The target is ester cyclase from a Gammaproteobacteria bacterium, possibly one domain of it, and the binder is a nanobody.

Target sequence: MYKSARPSLCRALLAAAWMLGMTATASAAEHRLEIARSYFEALHAGQWDRVRALTGPAFRFSDPTAEGHETVITRADDLETFLDYMQANRPDGDAEALVEDGFASGRHVTLLVRYRGRLDGEALGTEGGPRGFDVPGVTILTVVDGKVVHHLDYVDYETLQRQLSDPAAGSDPVP
Starting nanobody: EVQLVESGGGVVQPGGSLRLSCVASRIPFSILILAWYRQTPGNQRDWLATILILGDTNYADSVKGRFTVSRDNAKNTVYLQMNSLRPEDTALYYCRDQFTKYWGQGTLVTVSS

Predicted starting complex, target first:
């Protein structure tokens, strides 16, 4: 007694192979996204040891949107220099950094983020009560071997300064 | 935390000039909204001037036109240039990081004949 090959069995094997390949690819991209999100959240929560555990050798930071501004760092060539910057510039008060969306493309993870908080208006040399800020940003993280090795920021500093200078501007979120 | 150290205070005659410095001792020095205040004995600290994130400045009416705030990020330093000094400018001068709310220790300016 012999068995003949059926077309439906060949199609089932090809479909299974295609689905396994897609699942593996999605799993790797999802893993890099989770590493990137965990790094961002730990960094902005001041969990420095957790940040160190999520970063790899030759870590670098850069922010091309800070170029030409005297008040902002444009790069750090190692993690501890970057963490010193982050610690030195944590706001005293109500401030947060949020991940609103994200996606992975190869070893690069793009996070669509939002920075929001409040500062006292008198502290800015303006009349009235608190000045709110609510600005979008983009963070691009390079993830290699499950570790962040490059952190690239794009921040709308012009809108941030405008919101802090003008009470009416600070209440309107930027799309 | 940022540690701020003021310097450049001293004794000066009326009509004279003085430049104060505020040096941030932690690196990097960035994303600071920094202000100058002054205080006479028995009084609250009076706001004088603020330099904002991108370098825009605001001044109290009492010093506008006489005082200028500037910064030099290469030296982690913010300056207060004080011109046309008057006896009522005699005070202890402070810098403050308006984002972290951290104060410097103060530097004394005396304007007397």
């Amino acid at each position: 007694m012999y068995k003949s090959a059926r077309p439906s069995l060949c199609r089932a094997l090809l479909a299974a192979a295609w689905m396994l390949g897609m699942t593996a690819t999605a799993s790797a991209a999802e893993h890099r996204l989770e590493i990137a999100r965990s790094y961002f959240e730990a960094l902005h929560a001041g969990q420095w040891d957790r940040v160190r555990a999520l970063t790899g050798p030759a870590f670098r930071f850069s922010d091309p949107t800070a170029e030409g501004h005297e008040t902002v760092i444009t790069r750090a060539d190692d993690l501890e220099t970057f963490l010193d910057y982050m610690q030195a510039n944590r706001p005293d008060g109500d401030a947060e950094a949020l991940v609103e969306d994200g996606f992975a493309s190869g070893r690069h993870v793009t996070l669509l983020v939002r920075y929001r908080g409040r500062l006292d208006g008198e502290a800015l040399g303006t009349e009235g009560g608190p000045r709110g800020f609510d600005v979008p940003g983009v963070t691009i993280l390079t993830v290699v071997d499950g570790k962040v090795v490059h952190h690239l920021d794009y921040v709308d500093y012009e809108t941030l300064q405008r919101q802090l200078s003008d009470p009416a501007a600070g209440s309107d979120p930027v799309p | 935390e940022v540690q701020l150290v003021e310097s450049g205070g001293g004794v000066v005659q009326p009509g004279g000039s003085l430049r104060l410095s505020c040096v941030a001792s932690r690196i990097p020095f960035s994303i600071l909204i920094l202000a100058w205040y002054r205080q006479t004995p028995g009084n609250q600290r009076d706001w004088l001037a603020t330099i904002l994130i991108l370098g825009d400045t605001n001044y109290a009416d009492s010093v506008k036109g006489r005082f200028t705030v500037s910064r030099d990020n290469a030296k982690n330093t913010v300056y207060l240039q004080m011109n046309s000094l008057r006896p009522e400018d005699t005070a202890l001068y402070y810098c403050r990081d308006q984002f972290t709310k951290y104060w410097g220790q103060g530097t004394l300016v005396t304007v007397s004949s």

Everything said here about binding comes from computed structures and predictions; none of it was measured in a lab. Residue numbers simply count along each chain as shown.

The T50D/L54I variant of the starting binder was predicted to lose affinity, so the parent stayed as it was. Both positions are in CDR2. In the parent, the binder's Thr50 packed against the target's Leu124, while Leu54 touched His69, Tyr157, Glu158 and Gln161 and made a backbone hydrogen bond to Gln161. The model gave no reliable placement for the variant, so its new contacts are unknown. One plausible factor is that Asp50 put a negative charge beside the nonpolar Leu124.

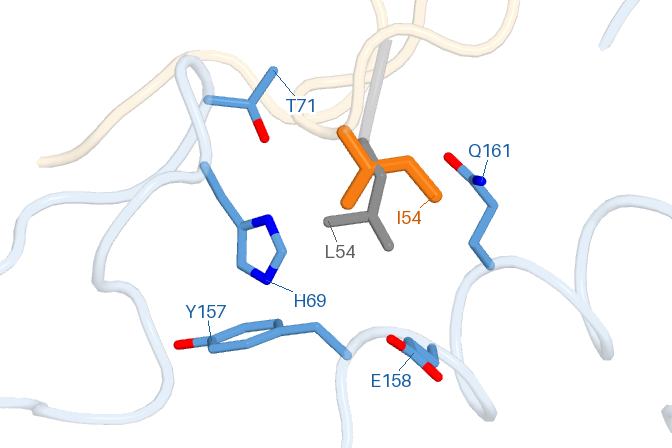
L54I laid onto the earlier design's pose, old side chain in gray, new one in orange, and the target's His69, Thr71, Tyr157, Glu158 and Gln161 in blue. In every panel, a dashed line is a polar contact in that particular model; a bond that most other predictions lack is treated as absent in the text.

With I53S/G55R/T100Y, the overall complex was predicted to be more loosely bound, and the parent was kept. Ile53 in CDR2 had packed on the target's Leu160, with a backbone hydrogen bond to Thr71. Gly55 sat at the edge of Gln161, and Thr100 in CDR3 made only slight contact with Ala88, Arg90 and Asp92. This candidate's pose was also too uncertain to read. Serine is smaller and more polar than isoleucine, so it probably offered Leu160 less, though the two larger side chains may have mattered as well.

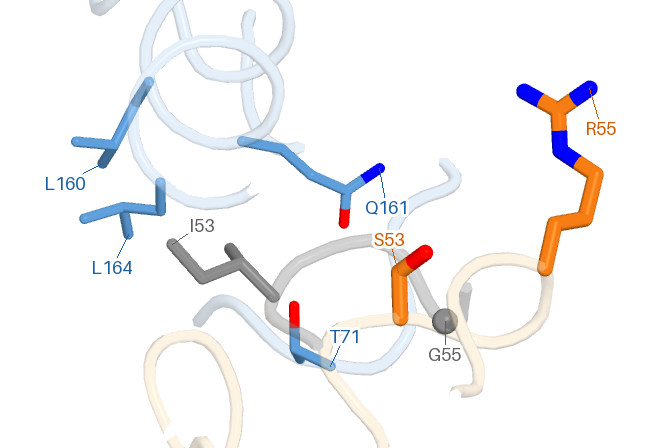
I53S and G55R laid onto the earlier design's pose, with the target's Thr71, Leu160, Gln161 and Leu164.

When T50S/L52I/T100I was introduced into the parent, predicted binding to the target was weakened, and nothing was carried forward. The parent's Thr50 packed on the target's Leu124 and its Leu52 on Gln161, while Thr100 was a marginal contact. No trustworthy pose came out for the variant. Serine lacks threonine's methyl group, which may have thinned the contact with Leu124, but the three mutations can't be separated.

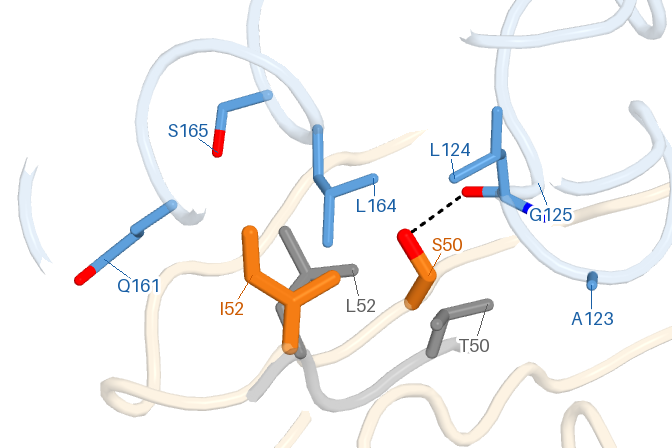
L52I and T50S beside the target's Ala123, Leu124, Gly125, Gln161, Leu164 and Ser165.

Predicted binding after R26K/S30R/L52T was weaker, so the parent remained. Arg26 in CDR1 had no steady contact with the target to begin with. Ser30, also in CDR1, packed on Val72, Ile73 and Tyr85, and Leu52 packed on Gln161. The variant's contacts couldn't be modelled dependably. Threonine is shorter and more polar than leucine, so position 52 probably lost some of its packing. The long, charged Arg30 can't be ruled out as a cause either.

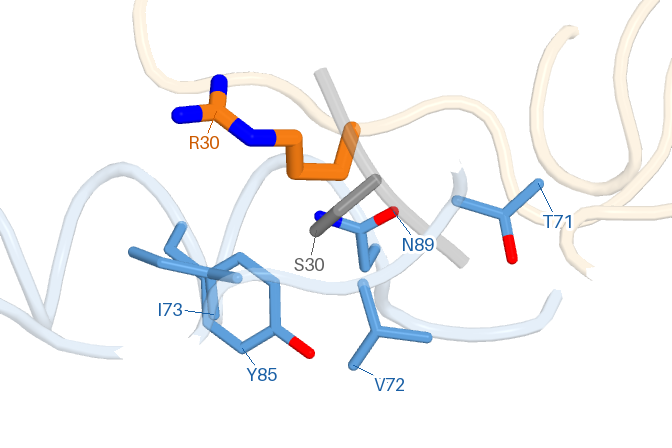
S30R laid onto the earlier design's pose, with the target's Thr71, Val72, Ile73, Tyr85 and Asn89.

Predicted affinity following I31T/F99Y turned out lower, and the parent was unchanged. Ile31 in CDR1 packed on the target's Val72 and Tyr85 and paired backbone to backbone with Thr71. Phe99 in CDR3 packed on Pro91 and Leu119 and paired the same way with Asp92. Where these contacts went is unclear, because the variant's pose was unreliable. Swapping isoleucine for the smaller, more polar threonine likely cost some nonpolar contact with Val72; the share due to Tyr99 is unknown.

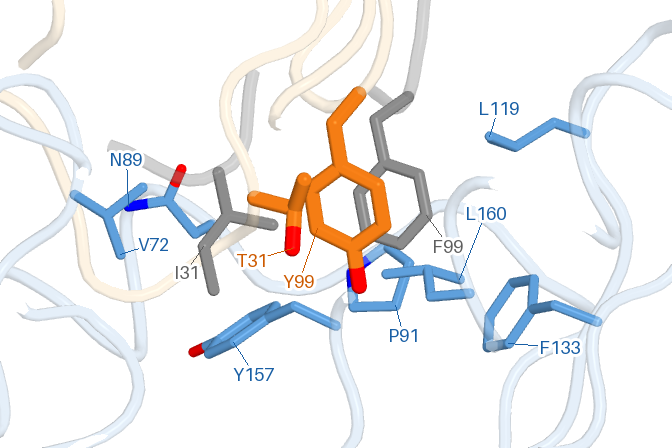
F99Y and I31T near the target's Val72, Asn89, Pro91, Leu119, Phe133, Tyr157 and Leu160.

T50N/L52R was predicted to render the binder less potent at binding the target, so this candidate was dropped too. The parent's pair was the same as before: Thr50 on the target's Leu124, Leu52 on Gln161. With no dependable pose for the variant, the chemistry has to be argued from the side chains alone. Arginine is charged and much longer than leucine, so it probably didn't fit the space Leu52 had filled, while Asn50 brought a more polar group to Leu124.

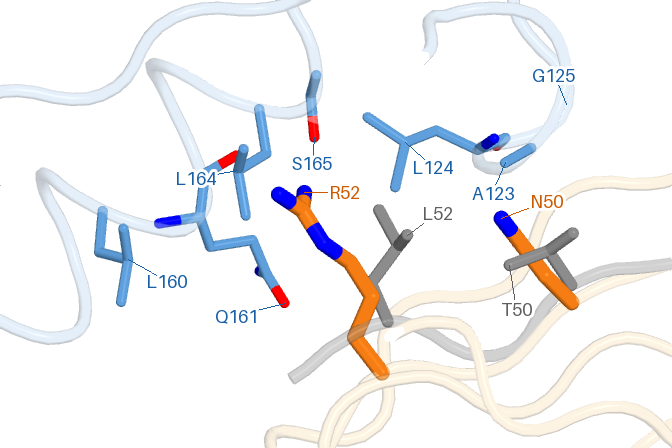
L52R and T50N laid onto the earlier design's pose, with the target's Ala123, Leu124, Gly125, Leu160, Gln161, Leu164 and Ser165.

The P28I/F99W variant of the binder was predicted to gain affinity and became the new parent. In CDR1, Pro28 had packed on the target's Ile73; Ile28 packed on Tyr85 instead. In CDR3, Trp99 kept Phe99's packing on Pro91 and Leu119 and its backbone pairing with Asp92. It also reached Phe133, and its side chain hydrogen-bonded to the backbone of Asn89. Tryptophan is a larger aromatic that can also hydrogen-bond, which suits those additions, although Ile28 arrived at the same time and may have contributed.

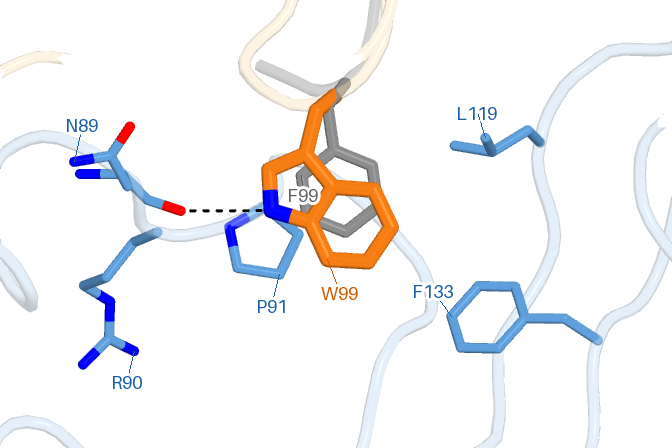
F99W with the target's Asn89, Arg90, Pro91, Leu119 and Phe133.

With F29S/L32I/Q98N, the overall complex was predicted to be more tightly bound, and all three mutations were carried forward. Phe29 in CDR1 had packed on the target's Ala88 and Asn89; Ser29 made only faint contacts in that area. Position 32 was peripheral both before and after. In CDR3, Asn98 kept what Gln98 had done, a side-chain hydrogen bond to the backbone of Ala123 plus packing on that residue. Elsewhere, Ile33 gained Leu164, Ile53 traded Leu160 for Val72, and Asn58 lost its hydrogen bond to the backbone of Leu124. These contacts don't explain the gain.

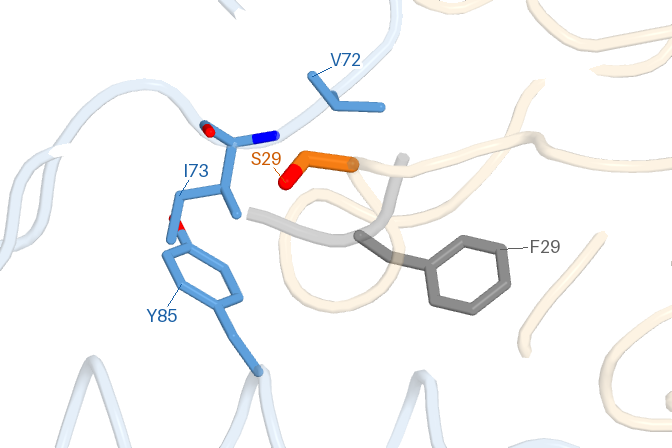
F29S, with the old binder laid onto the new pose, near the target's Val72, Ile73 and Tyr85.

When L52I/G55S was introduced into the parent, predicted binding was weakened, so Leu52 and Gly55 stayed. Leu52 had packed on the target's Gln161, Leu164 and Ser165. Ile52 kept the last two and picked up Leu124, but let go of Gln161. Ser55 preserved glycine's backbone hydrogen bond to Gln161. Nearby, Leu54 lost Tyr157 and Asp56 lost a backbone hydrogen bond to Gln161, while Ile31, Trp47 and Ile53 each gained a contact. With changes in both directions, the contacts alone don't settle the cause.

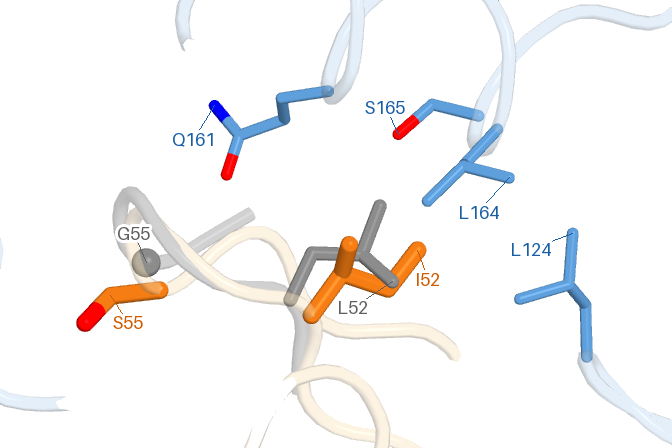
L52I and G55S with the target's Leu124, Gln161, Leu164 and Ser165.

Predicted binding after I28P/N98Q/W99L was far weaker, and the parent was retained. Leu99 still packed on the target's Pro91 and paired with the backbone of Asp92, but it lost Leu119, Phe133 and the side-chain hydrogen bond to the backbone of Asn89. Gln98 held on to Ala123 just as Asn98 had, and Pro28 packed on Thr81 and Tyr85. Leucine is smaller than tryptophan and has no hydrogen-bonding group in its side chain, so position 99 is a likely source of much of the drop, though not a proven one.

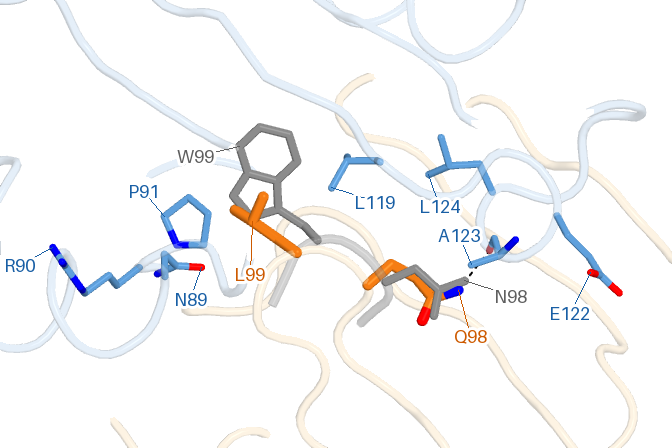
W99L and N98Q with the target's Asn89, Arg90, Pro91, Leu119, Glu122, Ala123 and Leu124.

Predicted affinity following S30P/D56A/K101G turned out higher, and this candidate became the parent. On paper it gave up a lot. Ser30's packing on the target's Val72 faded to a light touch on Thr74. Asp56 lost its side-chain hydrogen bonds to Gln161 and Ser165, though Ala56 kept the backbone one to Gln161. Lys101 had formed a salt bridge with Asp120 and packed on Asp92, and Gly101 barely reached Asp92. In return, Ser29 packed on Tyr85 and Trp99 on Asn89. The contact changes don't account for the improvement, and the three mutations were never tested apart.

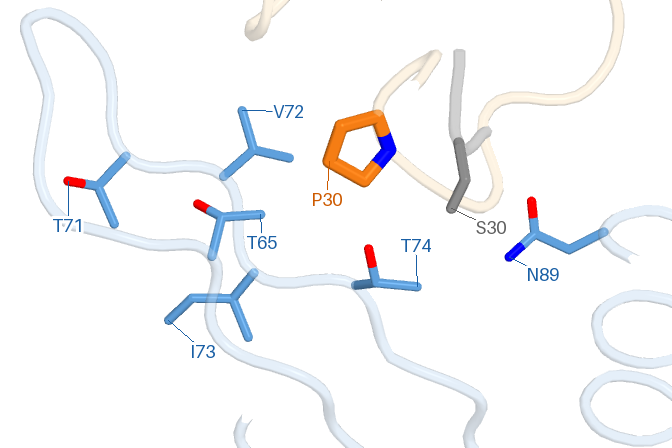
S30P near the target's Thr65, Thr71, Val72, Ile73, Thr74 and Asn89.

G55R/N98F/T100S was predicted to render the binder far less potent at binding the target, so it went no further. In the parent, Gly55 made a backbone hydrogen bond to the target's Gln161, Asn98 used its side chain to hydrogen-bond the backbone of Ala123, and Thr100 packed on Asn89. The model could not settle on a pose for the variant. Phenylalanine's side chain can't form the hydrogen bond that Asn98 supplied, which may be part of the loss, alongside the bulk and charge of Arg55.

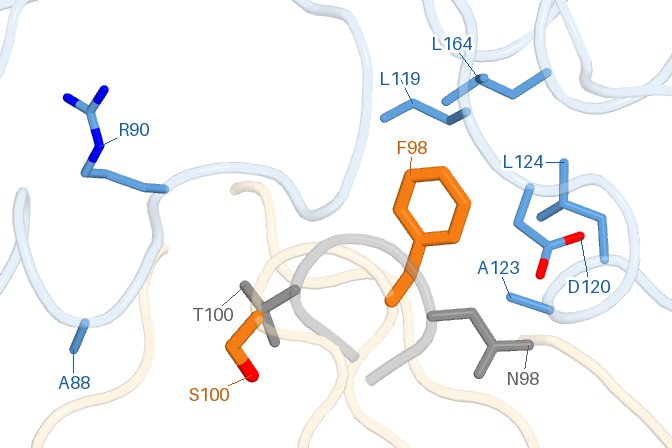
N98F and T100S with the target's Ala88, Arg90, Leu119, Asp120, Ala123, Leu124 and Leu164.

The S29T/L54A/T100I variant of the binder was predicted to lose affinity, and the parent held. Thr29 still packed on the target's Tyr85, and Ile100 kept Asn89 while adding Ala88. The clear loss was at position 54, where Ala54 kept the backbone hydrogen bond and packing at Gln161 but no longer touched Tyr157 or Glu158. Alanine is simply much smaller than leucine, which probably explains those missing contacts.

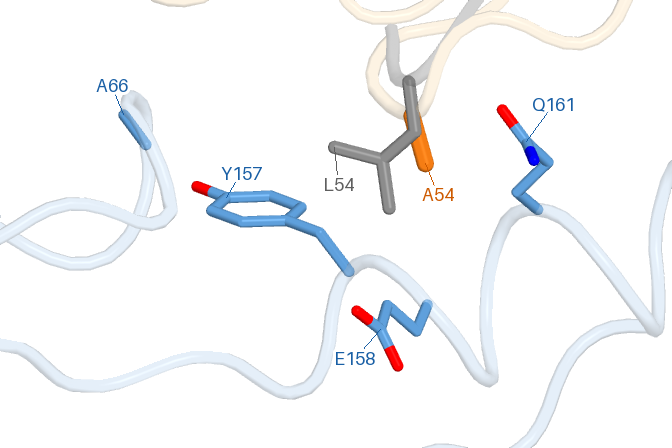
L54A with the target's Ala66, Tyr157, Glu158 and Gln161.

With L54V/T100N, the overall complex was predicted to be much more loosely bound, and neither mutation was kept. The parent's Leu54 packed on the target's Tyr157, Glu158 and Gln161, and Thr100 packed on Asn89. No usable pose emerged for the variant. Valine is a little smaller than leucine, so some packing may have gone. Size alone can't explain the large drop, though, since the still smaller Ala54 came with a milder one; Asn100 may have played a part.

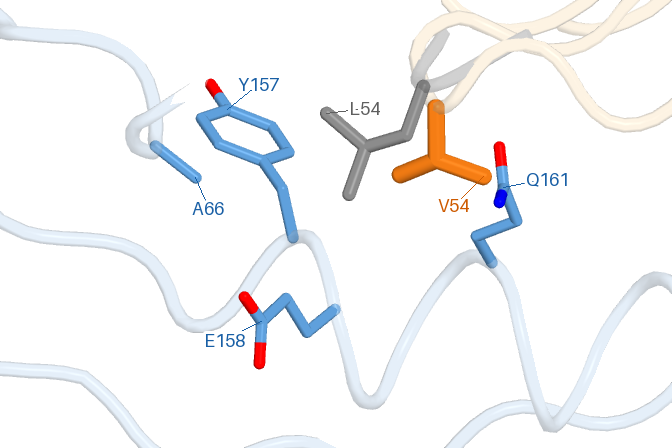
L54V laid onto the earlier design's pose, with the target's Ala66, Tyr157, Glu158 and Gln161.

When S29I/T50I was introduced into the parent, predicted binding to the target was greatly weakened, leaving the parent in place. Ile29 still packed on the target's Tyr85. Ile50 still packed on Leu124 but lost the side-chain hydrogen bond Thr50 had made to that residue's backbone, as isoleucine has no polar group to offer. The whole binder also shifted: Ile28 lost Tyr85 and Ile33 lost Leu164, while Ile53, Leu54 and Arg71 gained contacts at Thr71, His69 and Thr71 respectively. Which mutation drove the shift is unclear.

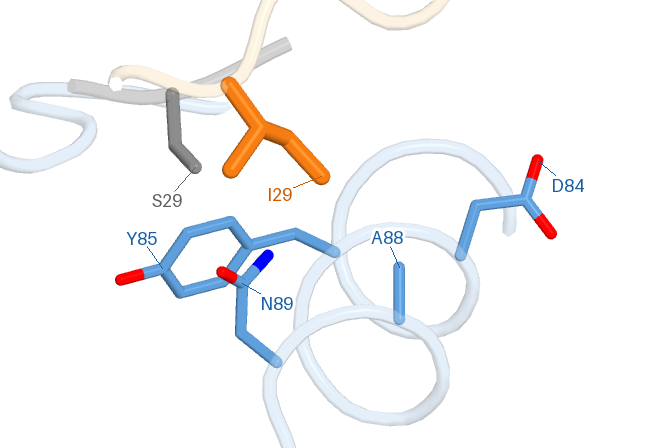
S29I, with the old binder laid onto the new pose, near the target's Asp84, Tyr85, Ala88 and Asn89.

The best design overall was therefore the S30P/D56A/K101G candidate, which also carried P28I/F99W and F29S/L32I/Q98N. It was predicted to bind far more strongly than the starting nanobody.

Final sequence: EVQLVESGGGVVQPGGSLRLSCVASRIISPIIILAWYRQTPGNQRDWLATILILGATNYADSVKGRFTVSRDNAKNTVYLQMNSLRPEDTALYYCRDNWTGYWGQGTLVTVSS

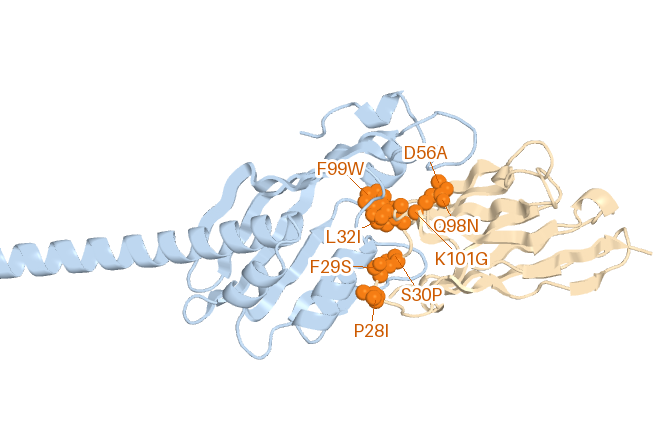
The whole final complex, target in pale blue and binder in pale orange, with the side chains that differ from the start as orange spheres.

As for what this target wants from a binder, the predictions favor a large aromatic at position 99, ideally tryptophan, set among the target's Asn89, Pro91, Leu119 and Phe133. Next to it, position 98 seems to need a side chain that can hydrogen-bond to the backbone of Ala123: Asn and Gln both kept that bond, whereas Phe came with a large loss. In CDR2, the predictions favor keeping Thr50, which can both pack on Leu124 and hydrogen-bond to its backbone, and keeping leucine at 52 and 54 to cover the surface around Tyr157, Gln161 and Leu164. Every replacement tried at those three positions fell in a losing candidate, though always with company.

I'd avoid charge at 50 or 52, arginine at 55 and shrinking Leu54. Position 100 is best left as threonine for now, since no substitute there appeared in a winning candidate. By contrast, the polar and charged contacts of Asp56 and Lys101 look dispensable, at least when lost together with S30P. That's a useful caution: a design can shed visible contacts and still be predicted to bind better.